# Reading a minibinder interface on a Clostridium phosphoesterase

The starting design is a 66-residue minibinder that rests its second and third helices against a phosphoesterase from Clostridium. Every structure and every effect on binding described here is computed, not measured.

Target sequence: MIISVMSDTHLSKHYIKKACSNLTNVDVLIHLGDNVQDIDEIKKYYNGELIYIRGNCDDEKIPSEKTFLLGGKKFFITHGDRYGVKYSMMKLEYRAKELEADIVLFGHTHISQIDFNDGIWYINPGSVSYPRNASNSTAYIEIVDGEIHPKINNL

Starting binder: SEDFADLDPEGQALLERVMSISTPENRKRMEMMAKQEKMSPAEKVNLAKVFLKEALEMQAEAAAAQ

Here is the predicted structure of the unmutated complex.
Amino acid sequence: MIISVMSDTHLSKHYIKKACSNLTNVDVLIHLGDNVQDIDEIKKYYNGELIYIRGNCDDEKIPSEKTFLLGGKKFFITHGDRYGVKYSMMKLEYRAKELEADIVLFGHTHISQIDFNDGIWYINPGSVSYPRNASNSTAYIEIVDGEIHPKINNL
Amino acid sequence: SEDFADLDPEGQALLERVMSISTPENRKRMEMMAKQEKMSPAEKVNLAKVFLKEALEMQAEAAAAQ
């Protein structure tokens, strides 16, 4: 199972096009917010399963987080702003443990990140259009034989 | 614009360059982001550098497509 993860696309048609340039084998695309309206642009390039949540700059009617099973793993996805991820991972880690998540996807910081702590993966794809400290990026997650293989794709 | 009035002369020169080569859509995006995030002058300079990179890439792609 192959999963592409994007966040903080901020209405950039240019970088959304770059982020979507190689999605042929992607089973699920996950967008972590800022901005959910970019789903319409993404759909020009990707016809598969889409899961999305709102960010701090999005319409409050859209869920700010979700949990689900994908590839036999429990995902917890959130934009991250409500857990103060710009300041500390502590609140997000407590929530992930409460939910018994296998994988946590978060955004908001515009800084790509992959950590493994207490049996839980924490993955931030960075920002598609406005990175704070590196390249424009997405994340790519492969689940094979119950093993999780995350990486950051620089654009 | 008034959202970038607090930049020093070097920042204003950068902004002028970005505005001159950006699409109208991207000019609006940049102004919106600076306002919504209540950015400091330093953050606005960084935003302009990010938009300059985007604008230059878009120009290069347009030239290559011709």

The binder's M33, M39, L47 and V50 gather around Y130 in a target loop. Its E54, E57 and M58 face the target helix carrying H14, Y15 and K18, while its E25, R29 and K53 add polar contacts. Each variant is built on, and compared with, the best design so far, called the reference.

## 1. K53Y

The binder's K53, in helix 3, hydrogen-bonds to target N136. Tyrosine here is computed to be strongly unfavorable, and the binder has no reliable placement. A rigid ring probably cannot reproduce the reach of lysine's flexible chain.

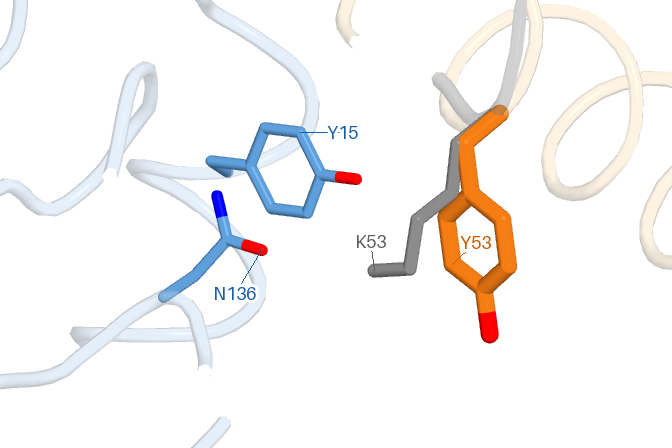
K53Y overlaid on the reference pose near target Y15 and N136, with the old side chain gray, the new one orange and target residues blue. Each close-up shows one of several predicted models, with close polar atoms joined by dashes; the description keeps to bonds found in a majority of the models.

## 2. R29S

In binder helix 2, R29 hydrogen-bonds to the backbone of target H10 and lies against L11 and S12. Serine comes out far behind in the prediction, with no trustworthy pose. It is likely too short to reach that loop.

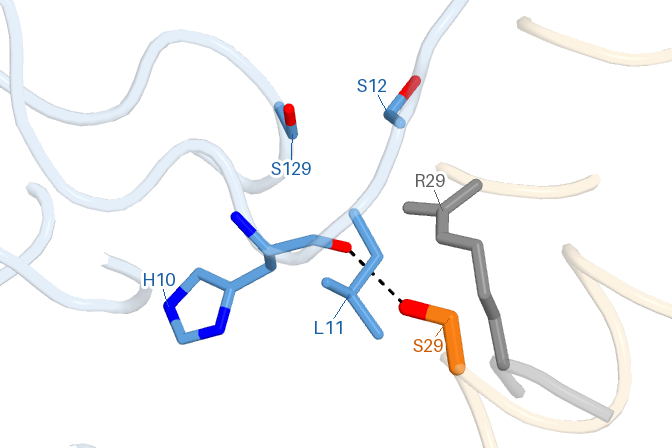
R29S beside target H10, L11, S12 and S129.

## 3. N46Y

The binder's N46, in helix 3, only grazes target Y130. Replacing it with tyrosine is predicted to be advantageous, and this variant becomes the reference.

The new side chain rests against target Y130 and R132 and hydrogen-bonds to the backbone of P131 and R132. Tyrosine seems to suit this loop because its ring covers surface that asparagine could hardly reach, while its hydroxyl can pair with exposed backbone.

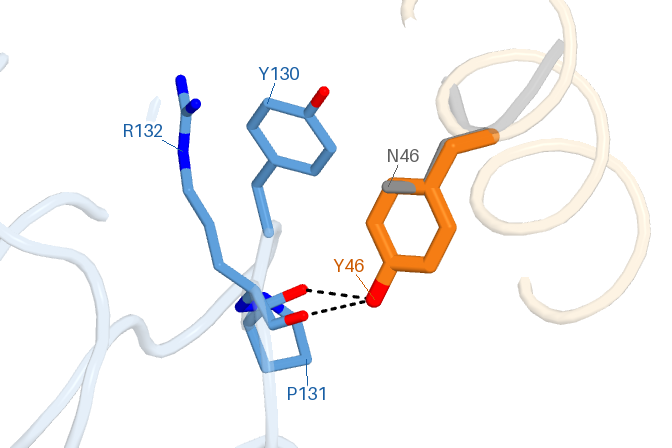
N46Y beside target Y130, P131 and R132.

## 4. V50M

One turn along binder helix 3, V50 sits against target Y130. Methionine is predicted to be tolerated, finishing about level with the reference, so valine stays. The longer chain touches target P131 as well as Y130, but the cost of ordering a flexible side chain may cancel that gain.

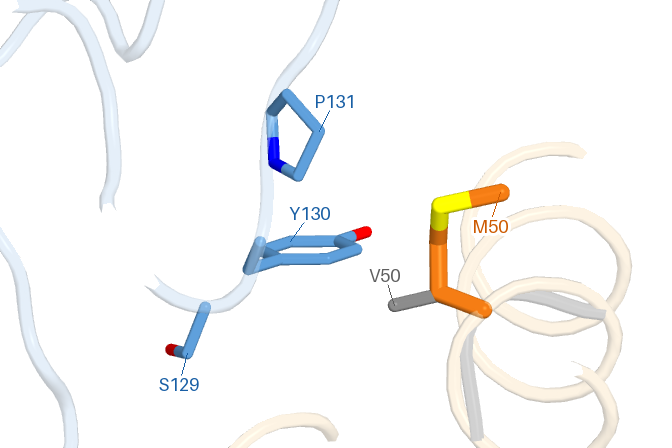
V50M beside target S129, Y130 and P131.

## 5. M58E

The binder's M58, in helix 3, leans on target H14. Glutamate is inferior by the score. It still contacts H14, which suggests that the kind of contact matters: methionine's nonpolar chain may cover the histidine ring better than a carboxylate that prefers water.

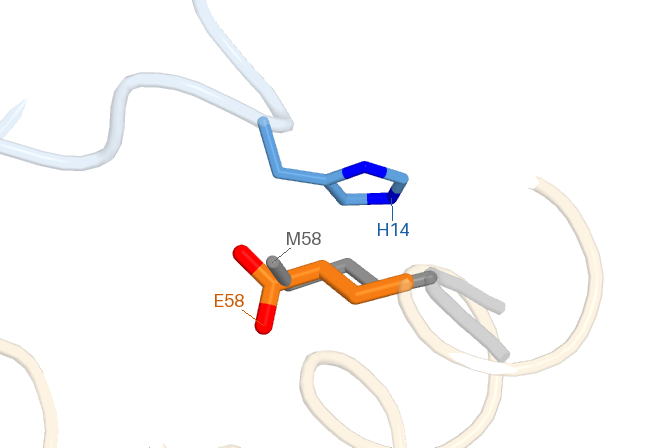
M58E beside target H14.

## 6. E61L

Near the end of binder helix 3, E61 lightly brushes target H14 and K18. Leucine comes out behind in the prediction. It keeps only a faint contact with H14, and the likely cost is the loss of a negative charge near the target's lysine.

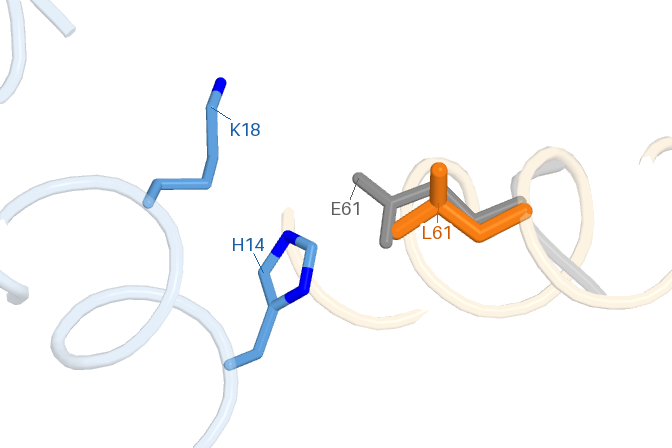
E61L beside target H14 and K18.

## 7. E54Y/E57Y

The binder's E54 hydrogen-bonds to target S12 and lies against H14 and Y15. Its helix 3 neighbor E57 hydrogen-bonds to target H14 and Y15, rests on Y15 and forms a salt bridge with K18.

The double replacement is predicted to be severely damaging, and no dependable pose emerges. Two bulky, neutral rings probably disrupt this polar network, though their separate effects are unknown.

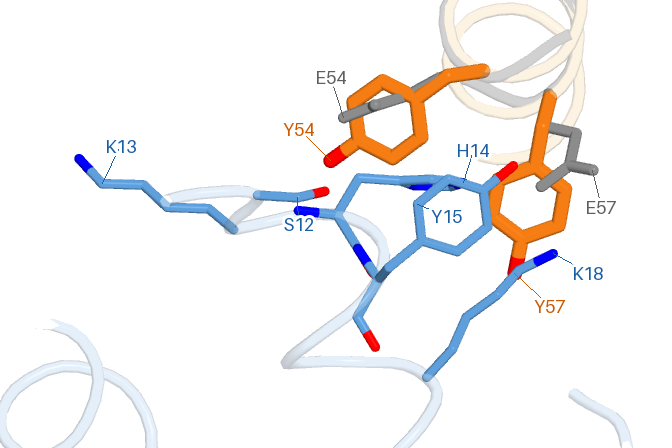
E54Y/E57Y overlaid on the reference pose near target S12, K13, H14, Y15 and K18.

## 8. R27K/E37M

Both positions lie in binder helix 2, where R27 has no lasting contact with the target and E37 just skims target C57. The pair comes out ahead in the prediction and joins N46Y in the reference.

The binder's K27 also makes no steady contact, while M37 lightly touches target H10, H110 and Y130. An uncharged chain may suit these rings better than glutamate does, but neither replacement is tested alone, so the credit belongs to the pair.

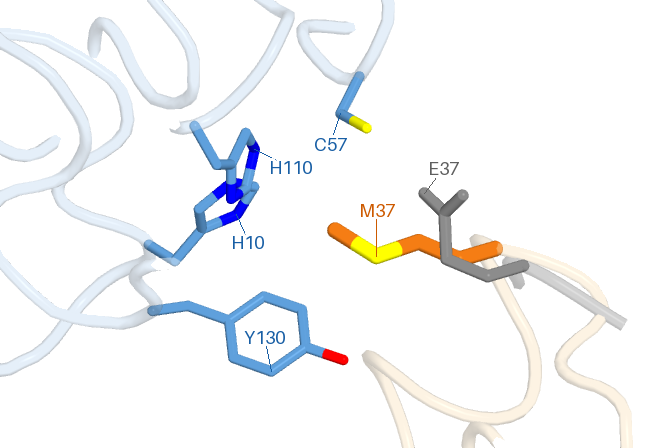
E37M beside target H10, C57, H110 and Y130.

## 9. E54Q/M58E

This variant changes binder E54, which meets target S12, H14 and Y15, and binder M58, which rests on H14. It is computed to be highly unfavorable, and its placement is uncertain. M58E was already a setback alone on an earlier reference. Removing the charge at position 54 may add to the harm, but that effect is not isolated.

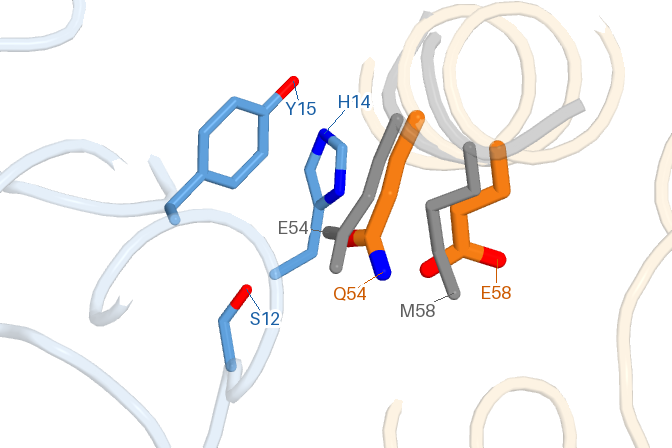
E54Q/M58E beside target S12, H14 and Y15.

## 10. M39L/V50S

The binder's M39, in a loop, and V50, in helix 3, both press against target Y130. With leucine and serine in their places, the variant is far inferior by the score.

Binder L39 now hardly reaches the ring, although S50 still contacts it. Shortening one side chain and making the other small and polar probably weakens the hydrophobic enclosure of Y130. Either replacement could account for most of the loss.

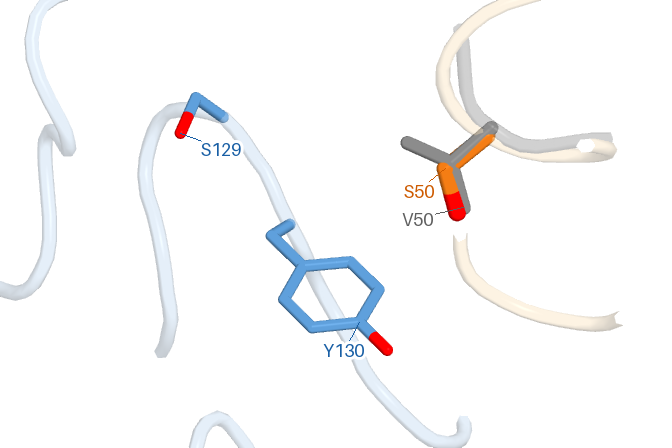
V50S beside target S129 and Y130.

## 11. E25Y

In binder helix 2, E25 forms a salt bridge with target K13. Tyrosine falls far behind in the prediction. It lies against K13 and hydrogen-bonds to the backbone of target L11, yet these contacts apparently cannot make up for the lost charge pair.

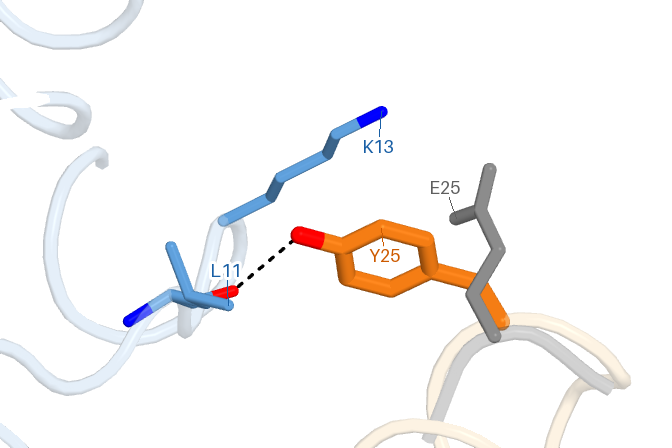
E25Y beside target L11 and K13.

## 12. E61F

Phenylalanine replaces binder E61, at the fringe of target H14 and K18. The change is computed to be strongly unfavorable. The ring merely grazes target K17, so it seems to give up a useful charge without finding a surface to cover.

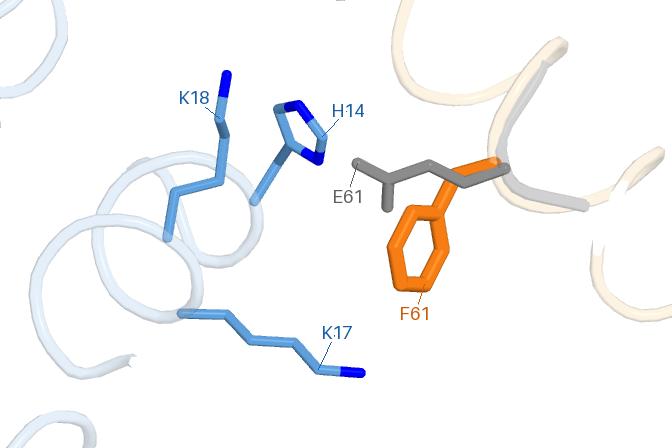
E61F beside target H14, K17 and K18.

## 13. E54T

Here binder E54, with its hydrogen bond to target S12 and contacts with H14 and Y15, is changed alone. Threonine is predicted to be very damaging.

It touches and hydrogen-bonds to target Y15 but no longer engages S12 or H14. Elsewhere, binder K53 loses its hydrogen bond to target N136, and binder E57 stops packing against Y15. The shorter side chain may alter how helix 3 seats on the target.

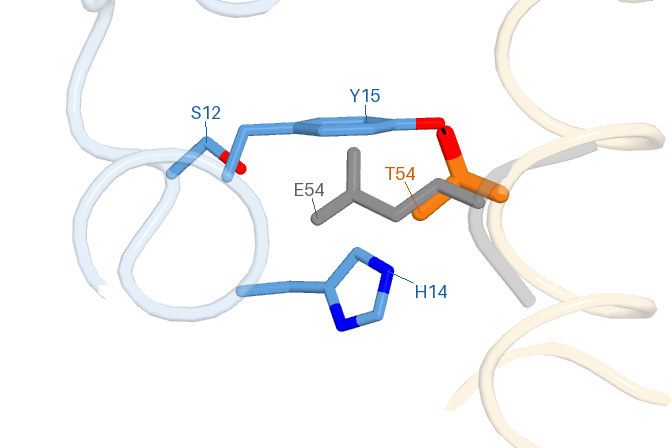
E54T beside target S12, H14 and Y15.

## 14. E61M

Methionine now takes the place of binder E61 and its light contacts with target H14 and K18. The variant is markedly inferior by the score and cannot be placed reliably. Leucine, phenylalanine and methionine differ in shape but all lack glutamate's charge, which points to electrostatics as the shared cause.

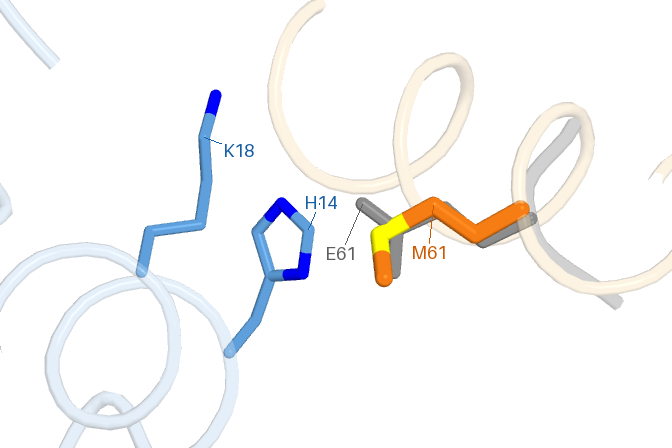
E61M beside target H14 and K18.

## 15. K49Q

The binder's K49, in helix 3, makes no persistent contact with the target. Glutamine is computed to be favorable and is carried into the reference.

It has no steady target contact either, although binder M37 now settles against target H10. The contacts do not clearly explain the gain. One possibility is that less positive charge helps near a site bearing lysines and an arginine.

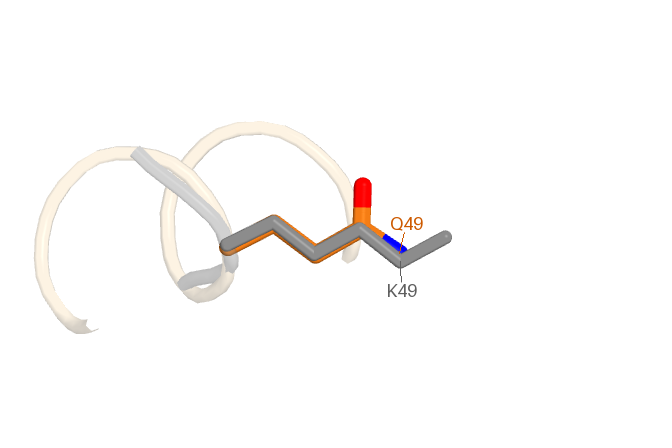
K49Q, with no target residue close enough to be drawn.

## 16. R29L

In the current reference, binder R29 hydrogen-bonds to the backbone of target H10 and L11 and lies along L11 and S12. Leucine is predicted to be severely damaging, with no convincing pose. Its side chain cannot donate hydrogen bonds, which this loop appears to need.

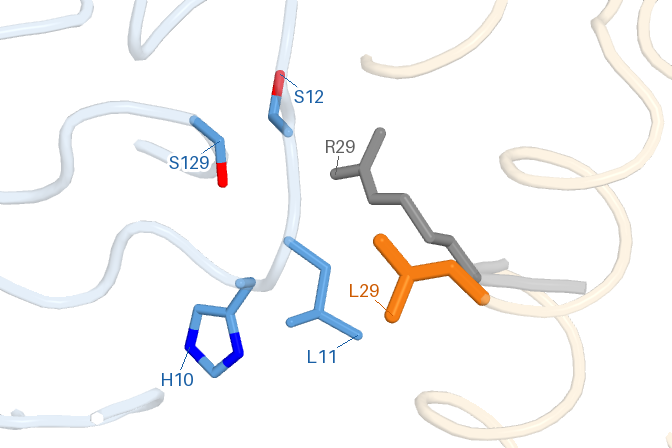
R29L overlaid on the reference pose near target H10, L11, S12 and S129.

## 17. R29V

Valine replaces the same binder arginine, which spans target H10, L11 and S12. It comes out far behind in the prediction, and its pose is unresolved. Like serine and leucine, it lacks arginine's combination of length, charge and hydrogen-bond donors, the probable reason all three fare poorly.

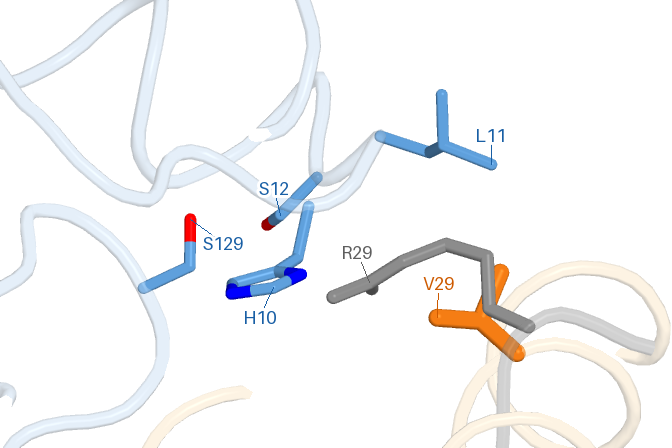
R29V beside target H10, L11, S12 and S129.

## What this target wants from a binder

The best design overall is variant 15, which carries R27K/E37M/N46Y/K49Q. It comes out far ahead of the start in the prediction, with a confidently modelled interface.

Final binder: SEDFADLDPEGQALLERVMSISTPENKKRMEMMAKQMKMSPAEKVYLAQVFLKEALEMQAEAAAAQ

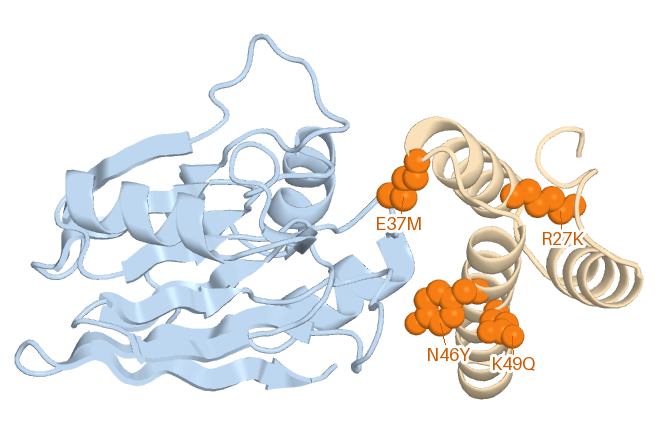
The final complex, with the target pale blue, the binder pale orange and side chains that differ from the start as orange spheres.

Around target Y130, the predictions favor a nonpolar cluster made of binder M33, M39, L47 and V50, with methionine tolerated at 50. Tyrosine at binder position 46 extends this patch to target R132 and the backbone of P131. Binder M37, favored together with K27, rests on target H10, and glutamine is preferred to lysine at position 49 despite making no steady contact.

Across the rest of the site, the predictions favor long, charged side chains. Binder R29 holds the backbone of target H10 and L11, and binder K53 reaches target N136. The binder's glutamates line up with the target's S12 to K18 stretch: E25 with K13, E54 with S12, E57 with H14, Y15 and K18, and E61 with K18, a salt bridge in the final model. Beside them, binder M58 is better left nonpolar against target H14.

The predictions argue against shortening binder R29 or E54, putting tyrosine at 53, thinning the nonpolar cover on target Y130, or trading these glutamates for aromatic or hydrophobic residues, even where their contacts look slight.